# A nanobody against a Weeksellaceae peptidase S24/S26A/S26B/S26C domain-containing protein

Target sequence, possibly one domain of the protein: MIKDKETVFFAKVSGDSLSGIGIFDGNLLVIQKGMLPVENDIIVVFLNDEYYVKKYKPSYKRNSSELKEIRLKSENPAYNDLYADENSEFFYWGLVTSNINIFR

Starting nanobody, numbered sequentially along the chain: QVQLQESGGGLVQAGGSLRLSCTASGRTDSISSMGWFRQAPGKEREFVATVVWVTGSTDYADSVKGRFTISRDNAKNTVYLQMNSLKPEDTAVYYCAASRRLRSTTEENYDYWGQGTQVTVSS

This is the structural model for those sequences.
Amino acid sequence: MIKDKETVFFAKVSGDSLSGIGIFDGNLLVIQKGMLPVENDIIVVFLNDEYYVKKYKPSYKRNSSELKEIRLKSENPAYNDLYADENSEFFYWGLVTSNINIFR
Amino acid sequence: QVQLQESGGGLVQAGGSLRLSCTASGRTDSISSMGWFRQAPGKEREFVATVVWVTGSTDYADSVKGRFTISRDNAKNTVYLQMNSLKPEDTAVYYCAASRRLRSTTEENYDYWGQGTQVTVSS
């Protein structure tokens, strides 16, 4: 549930789990709070005990609107996908809307 | 930390409809799903419906499928329970609940609870 006012935040990327889509260590993410994601958005999410930046891929049970799980996809083959299911502590924090390459 | 405030309960004749509302306030950044439970006199509290906040995906107890609809309004931090074709056996105190878990139909997995609102369906 998102209660915060629609606001924009900046976060510096550490690591390379999204390098396959051009997001590299030291880049600056622009994050929008207050907007719900759609499939394939890049999101900031809390899963169990850590925050992640991942591609959002919900899936549903066969012939149902019932959620099966949320796949949190890495865009670097060196990293495994994460999955949130009914037992997961899960919090969607914000939507990554853009990425700023900083060359200095 | 999280406060849940229900409204919309009351007395209605069998076959009628009611809409319950529940608004979340406080530190809501840990809430992943919200739902409704109910407790009839002399019975254990039972699951009614839940919605996964990020996806809008829903789940229902078998006894209410096709008659009740849960929905959420992200802008208002509010969930609704539209109750149609009400029966005397739907008479209960209805509780709004919120969970840090993505989805659950088990009351032990709900972390925050409202005070309850009475729904009475007369025959």

All structures and binding changes described here are computed predictions, not experimental observations.

## Contacts with the target's Phe91 and Glu66

For the I31L variant, predicted affinity for the target stays about level with the starting design. The binder's Ile31, in CDR1, only grazes the target's Met1 and Phe91, and leucine keeps just the light touch on Phe91. The binder's framework residue Asn74 gains a hydrogen bond to the backbone of target Gly34, without evident benefit. The starting design remains the current lead.

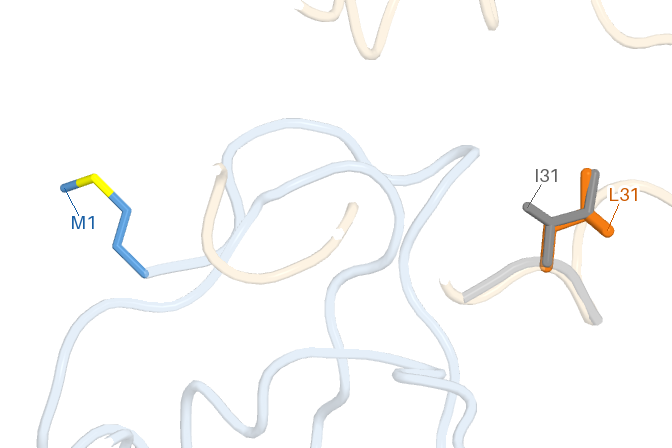
I31L near the target's Met1, with the old side chain in gray, the new one in orange and target residues in blue. In every panel, a dashed line is a polar contact in that particular model; only those that persist from model to model count as bonds in the text.

In the I31Y variant, the modelled bond with the target is stronger than in the current lead. Like leucine, tyrosine gives up the target's Met1 and only brushes Phe91, so its own contacts do not explain the gain. The neighboring binder residue Ser32 now packs against target Phe90, which may point to an indirect effect on CDR1. I31Y is carried forward.

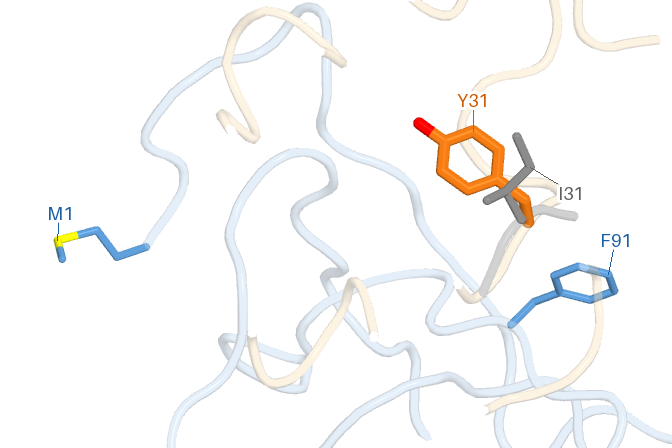
I31Y with the target's Met1 and Phe91.

With D59F included, the binder is predicted to outbind the current lead. Its Asp59, in CDR2, sits close to the target's Glu66, putting like charges together. Phenylalanine removes that charge and packs against the glutamate, and either change could help. In CDR3, Leu102 gains packing and Arg103 a backbone hydrogen bond with target Glu86, while the binder's Ser32 loses its packing on Phe90. The current lead becomes I31Y+D59F.

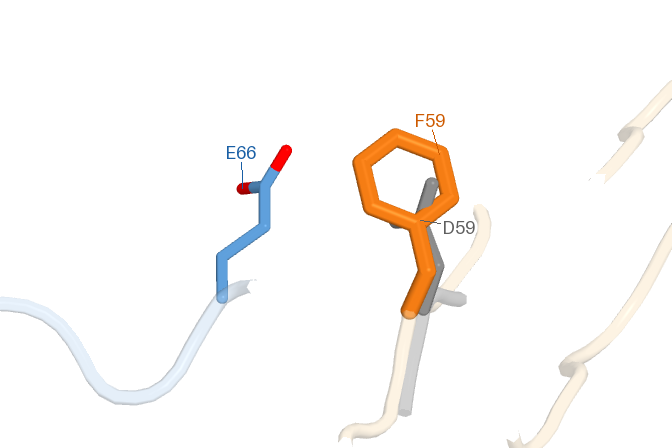
D59F beside the target's Glu66.

## CDR2 at the target's Ser65–Leu67 loop and aromatic patch

For the S57K variant, computed affinity falls sharply relative to the current lead. The binder's Ser57 hydrogen-bonds to the backbone of the target's Ser65 and Leu67, and also rests against Leu67. Lysine keeps that packing and reaches target Tyr60, but loses the hydrogen bonds. A short polar side chain appears to suit this loop better than a long charged one.

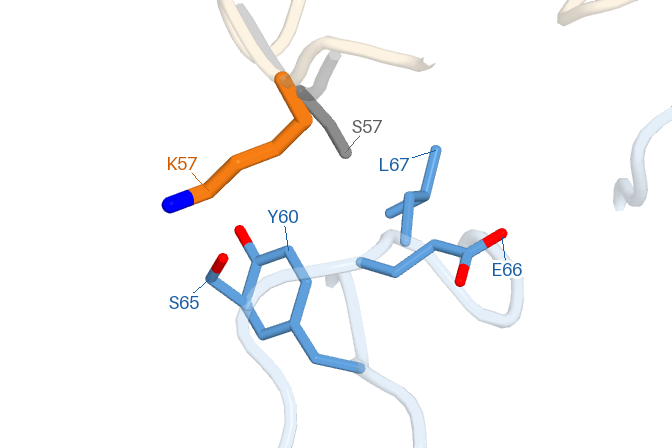
S57K with the target's Tyr60, Ser65, Glu66 and Leu67.

In the V54L variant, the bond with the target is predicted to be much weaker than in the current lead. The binder's Val54 sits in a hydrophobic, largely aromatic patch formed by target Pro37, Tyr56, Phe90 and Tyr92. Leucine touches the same residues, so these contacts alone do not account for the drop. Elsewhere, the binder's Ser32 regains packing on Phe90, while Leu102 loses its packing and Arg103 its backbone bond with target Glu86. The longer side chain may shift how the nanobody sits.

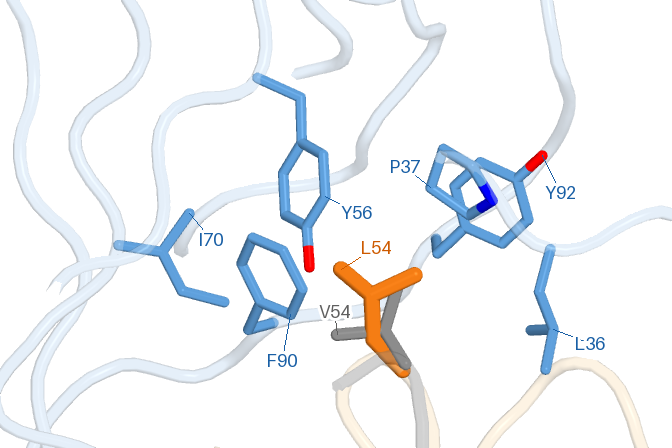
V54L among the target's Pro37, Tyr56, Phe90 and Tyr92.

As long as V54Y is included, the binder is expected to underperform the current lead by a wide margin. Tyrosine retains the target's Pro37, Phe90 and Tyr92 but loses Tyr56. The binder's Thr55 and Leu102 also come away from target Leu67 and Glu86, respectively, and its Asn74 no longer bonds to the Gly34 backbone. Together with leucine, this suggests a site with little room beyond valine.

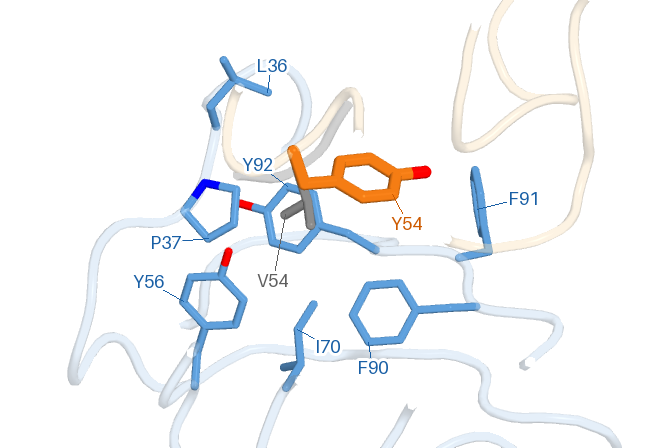
V54Y with the target's Pro37, Tyr56, Phe90 and Tyr92.

For the S57R variant, predicted affinity falls far below that of the current lead. Arginine behaves like lysine, lying against the target's Tyr60 and Leu67 without serine's hydrogen bonds to the loop backbone. Although target Glu66 is nearby, neither basic side chain forms a salt bridge with it. The current lead is still I31Y+D59F.

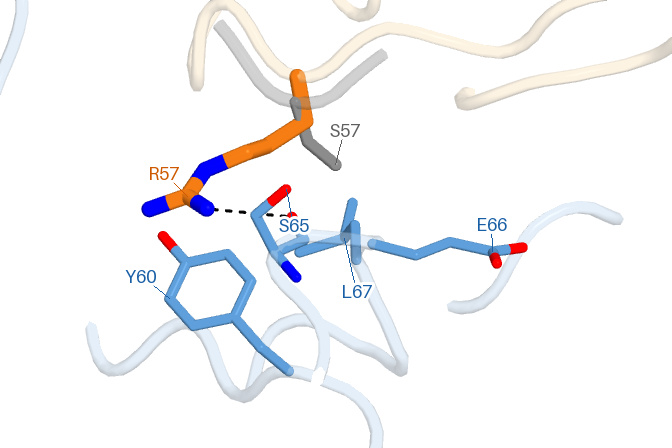
S57R beside the target's Tyr60, Ser65, Glu66 and Leu67.

## Around the target's Phe90 and Leu67

In the S32G variant, the computed bond with the target is stronger than in the current lead. The binder's Ser32, in CDR1, hydrogen-bonds to the backbone of target Phe90. Glycine makes a backbone-to-backbone bond there, and its lack of a side chain plausibly eases the loop's approach. The binder's Asp29 gains a hydrogen bond and packing with target Trp93, while CDR3 gives up some contact with target Glu86 and Asn87. The current lead becomes I31Y+S32G+D59F.

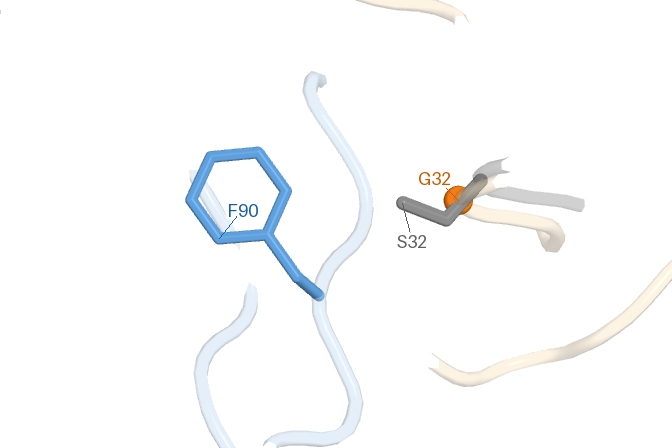
S32G next to the target's Phe90.

With L102Y included, the binder is predicted to fall well short of the current lead. Its Leu102, in CDR3, nestles among the target's Leu67, Ile70, Ala84, Asp85 and Phe90, and pairs backbone to backbone with Ser88. Tyrosine adds contact with Glu86 but loses Ile70 and the Ser88 bond. The binder's Gly32 and Ser57 also lose their hydrogen bonds to the target backbone, suggesting that a bulky ring in this pocket disturbs all the binding loops.

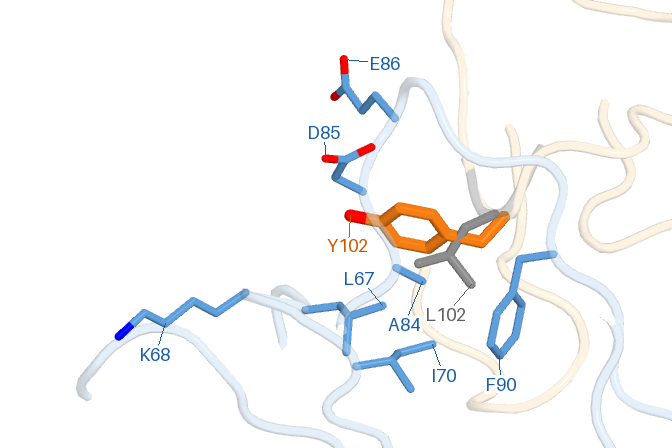
L102Y among the target's Leu67, Ile70, Ala84, Asp85, Glu86 and Phe90.

For the V54K variant, predicted affinity drops steeply relative to the current lead. No reliable bound arrangement emerges, so lysine's contacts cannot be described. A long, charged side chain is probably a poor match for the target's Pro37, Tyr56, Phe90 and Tyr92, where the compact, nonpolar valine sits.

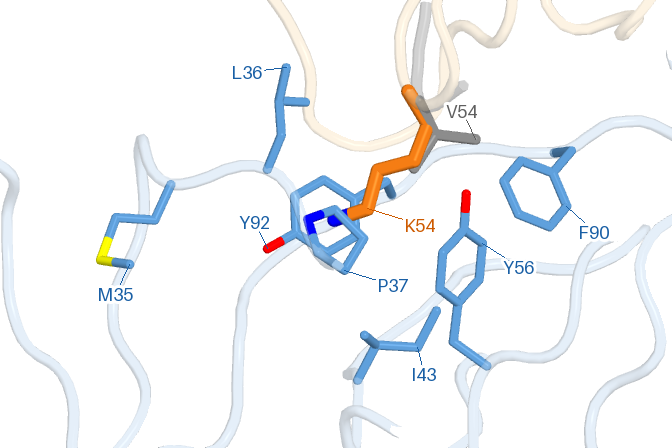
V54K laid onto the earlier design's pose, with the target's Pro37, Tyr56, Phe90 and Tyr92.

In the L102H variant, the modelled bond with the target is far weaker than in the current lead. Histidine hydrogen-bonds to the backbone of target Asp85 and packs against Asp85 and Phe90, but loses Leu67, Ile70, Ala84 and the Ser88 bond. The binder's Thr55 picks up target Ile70, yet its Gly32 and Ser57 again lose their hydrogen bonds. A rigid, polar ring seems unable to fill the pocket as leucine does.

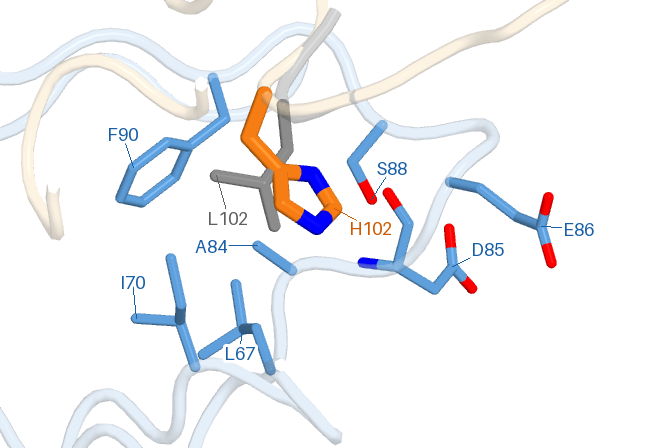
L102H with the target's Leu67, Ile70, Ala84, Asp85, Ser88 and Phe90.

As long as S57Y is included, the binder is expected to underperform the current lead. Tyrosine lies along the target's Ser65, Glu66 and Leu67 without reproducing serine's hydrogen bonds. The binder's Phe59 also loses its packing on Glu66, and its Leu102 loses Leu67. Broader contact from the ring apparently cannot repay these losses, and the binder keeps Ser57.

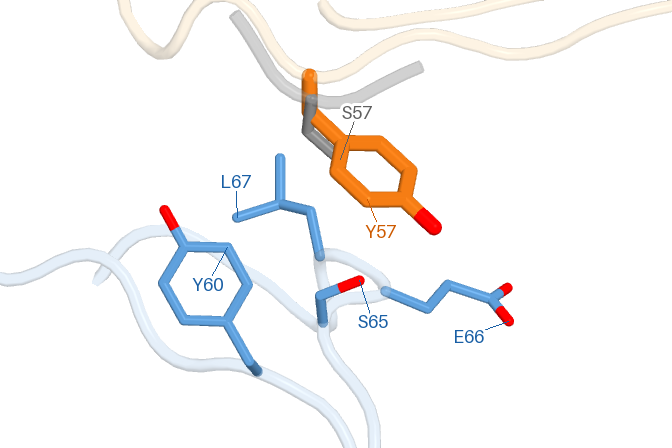
S57Y along the target's Ser65, Glu66 and Leu67, with Tyr60 also drawn.

## CDR1 at the target's Phe91 and Trp93

For the S30R variant, computed affinity stays about level with the current lead. The binder's Ser30 makes only glancing contact with target Phe91, whereas arginine packs against it. Extra contact at this spot seems to add little, and the replacement is not kept.

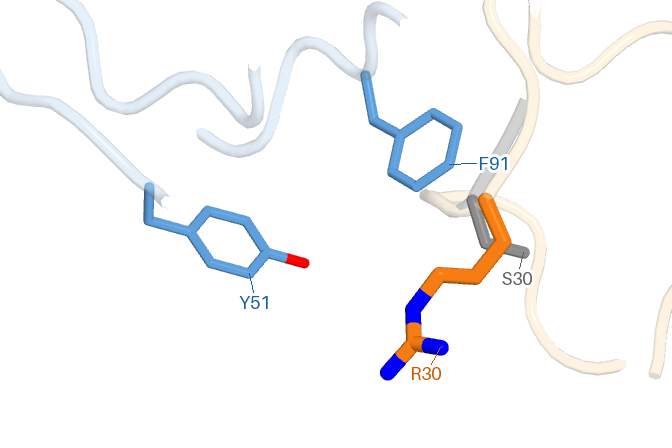
S30R with the target's Tyr51 and Phe91.

In the D29S variant, the predicted bond with the target is about as strong as in the current lead. The binder's Asp29 forms a salt bridge with target Lys33, and both hydrogen-bonds to and packs against Trp93. Serine makes only a hydrogen bond to Lys33. The salt bridge and Trp93 contacts therefore look dispensable, which also makes Trp93 an unlikely explanation for the S32G gain. The current lead retains Asp29.

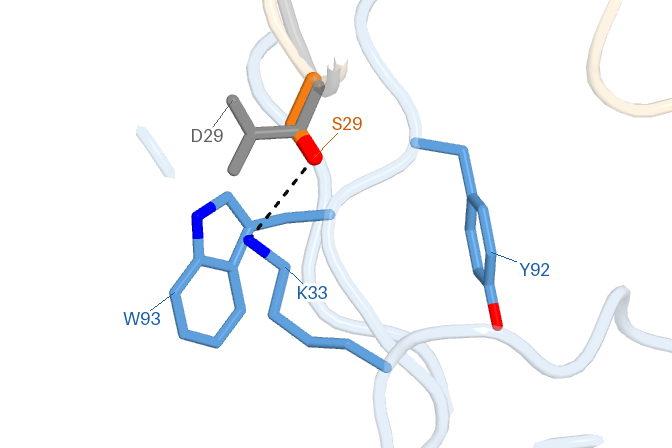
D29S with the target's Lys33, Tyr92 and Trp93.

## The target surface from Leu67 to Phe91

With S57G included, the binder is predicted to underperform the current lead. Glycine keeps only a faint contact with target Ser65, losing serine's hydrogen bonds and its packing on Leu67. Because this replacement adds no bulk, crowding cannot explain every loss at this position. The common thread with lysine, arginine and tyrosine is the missing hydrogen bonding to the target backbone.

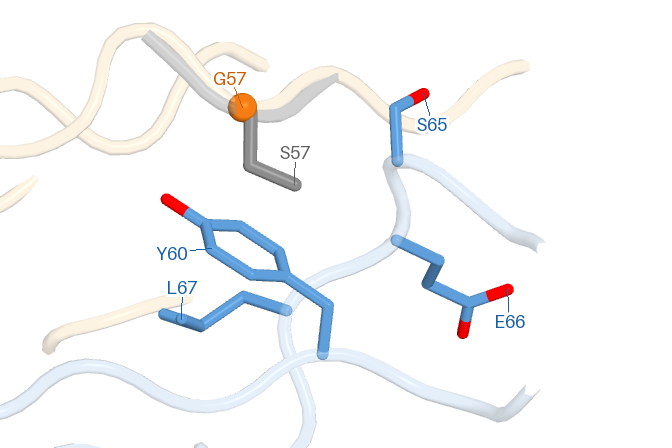
S57G beside the target's Tyr60, Ser65, Glu66 and Leu67.

For the L102M variant, modelled affinity stays about level with the current lead. Methionine reproduces leucine's packing on the target's Leu67, Ile70, Ala84, Asp85 and Phe90, along with the backbone bond to Ser88. The binder's Thr55 gains target Tyr56 and Ile70, while its Ser57 loses the bond to Ser65 and its Arg103 the salt bridge to Glu66. A flexible, nonpolar chain appears to fit where the rings do not. With no clear gain, Leu102 stays.

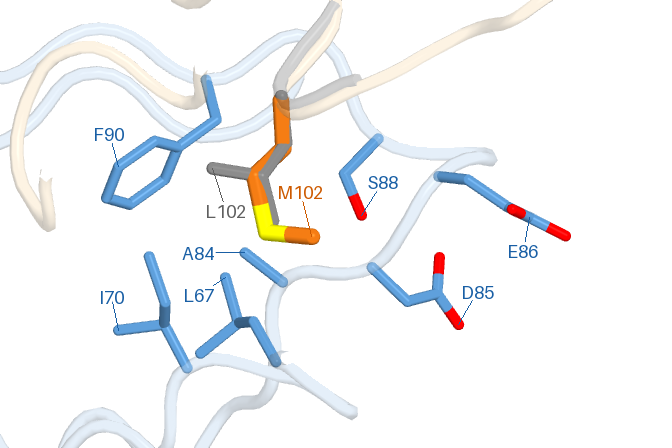
L102M among the target's Leu67, Ile70, Ala84, Asp85, Ser88 and Phe90.

In the T55G variant, the computed bond with the target is weaker than in the current lead. The binder's Thr55, in CDR2, packs against target Leu67, whereas glycine only skims Tyr56. New packing between the binder's Arg103 and target Glu86 does not make up the difference. Lost cover over Leu67, and perhaps a looser loop, may be responsible.

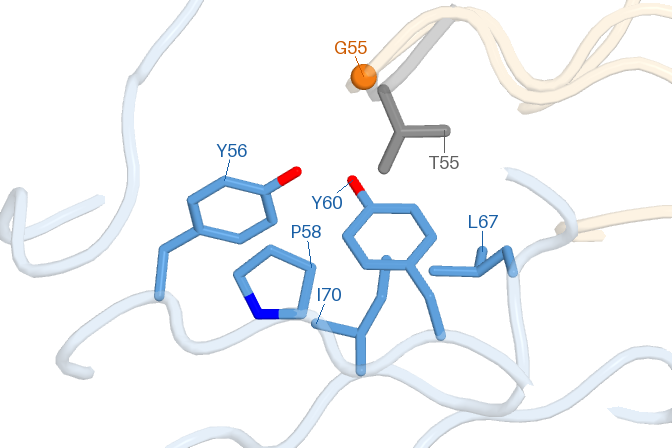
T55G with the target's Tyr56, Pro58, Tyr60, Leu67 and Ile70.

As long as G32Y is included, the binder is expected to trail the current lead by a wide margin. Tyrosine packs against the target's Phe90 and Phe91 but loses glycine's backbone bond to Phe90. The binder's Asp29 shifts from target Trp93 to Phe91, and its Arg100 loses packing on Glu89, although Arg101 and Arg103 gain packing on Asn87 and Glu86. Predictions here improve from tyrosine to serine to glycine, suggesting that a close backbone approach matters more than aromatic contact.

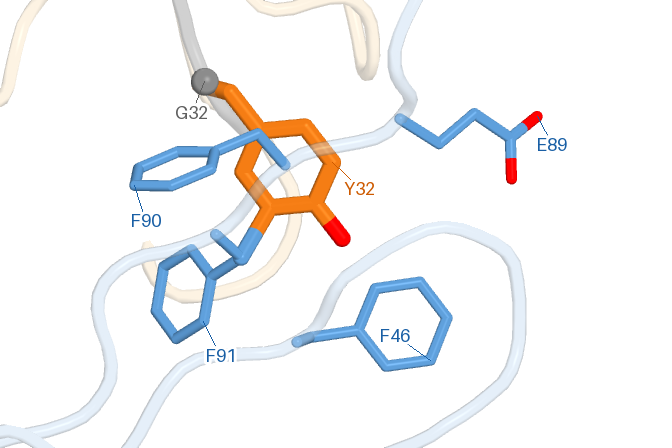
G32Y with the target's Phe46, Glu89, Phe90 and Phe91.

## The whole interface

The best design overall is I31Y+S32G+D59F. It is predicted to bind far better than the starting nanobody, with a confidently modelled interface.

Final sequence: QVQLQESGGGLVQAGGSLRLSCTASGRTDSYGSMGWFRQAPGKEREFVATVVWVTGSTFYADSVKGRFTISRDNAKNTVYLQMNSLKPEDTAVYYCAASRRLRSTTEENYDYWGQGTQVTVSS

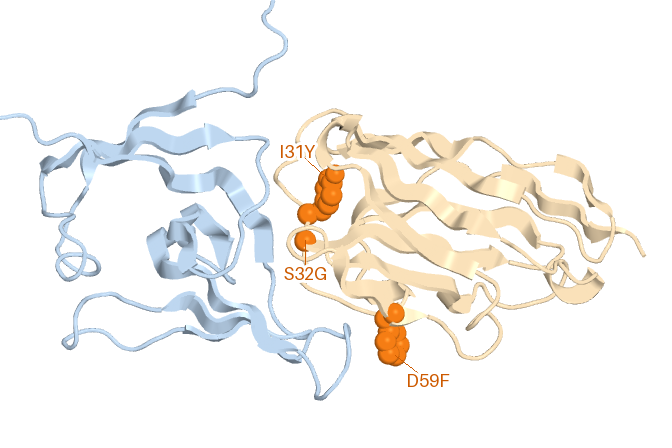
The whole final complex, with the target in pale blue, the binder in pale orange and the side chains that differ from the start as orange spheres.

The predictions favor closely fitting nonpolar side chains at the binder's main anchors. Position 54 does best with valine against the target's Pro37, Tyr56, Phe90 and Tyr92. Position 102 takes leucine or methionine in the pocket lined by target Leu67, Ile70, Ala84 and Phe90.

They also favor hydrogen bonds to the target backbone, from binder Gly32 to Phe90 and from binder Ser57 to Ser65 and Leu67. Binder position 55 benefits from threonine against Leu67, and position 59 prefers phenylalanine to aspartate beside target Glu66. Tyrosine is favored at binder position 31 for reasons the contacts leave unclear, while positions 29 and 30 tolerate the replacements tried. The binder's Arg100 forms a salt bridge with target Glu89, and its Arg103 with Glu66 and Glu86, but neither is varied, so their contribution is untested.

On these predictions, the binder should avoid larger or charged side chains at 54, rings at 102, bulk at 32, glycine at 55, an acid at 59 and any replacement that sacrifices the hydrogen bonds of Ser57.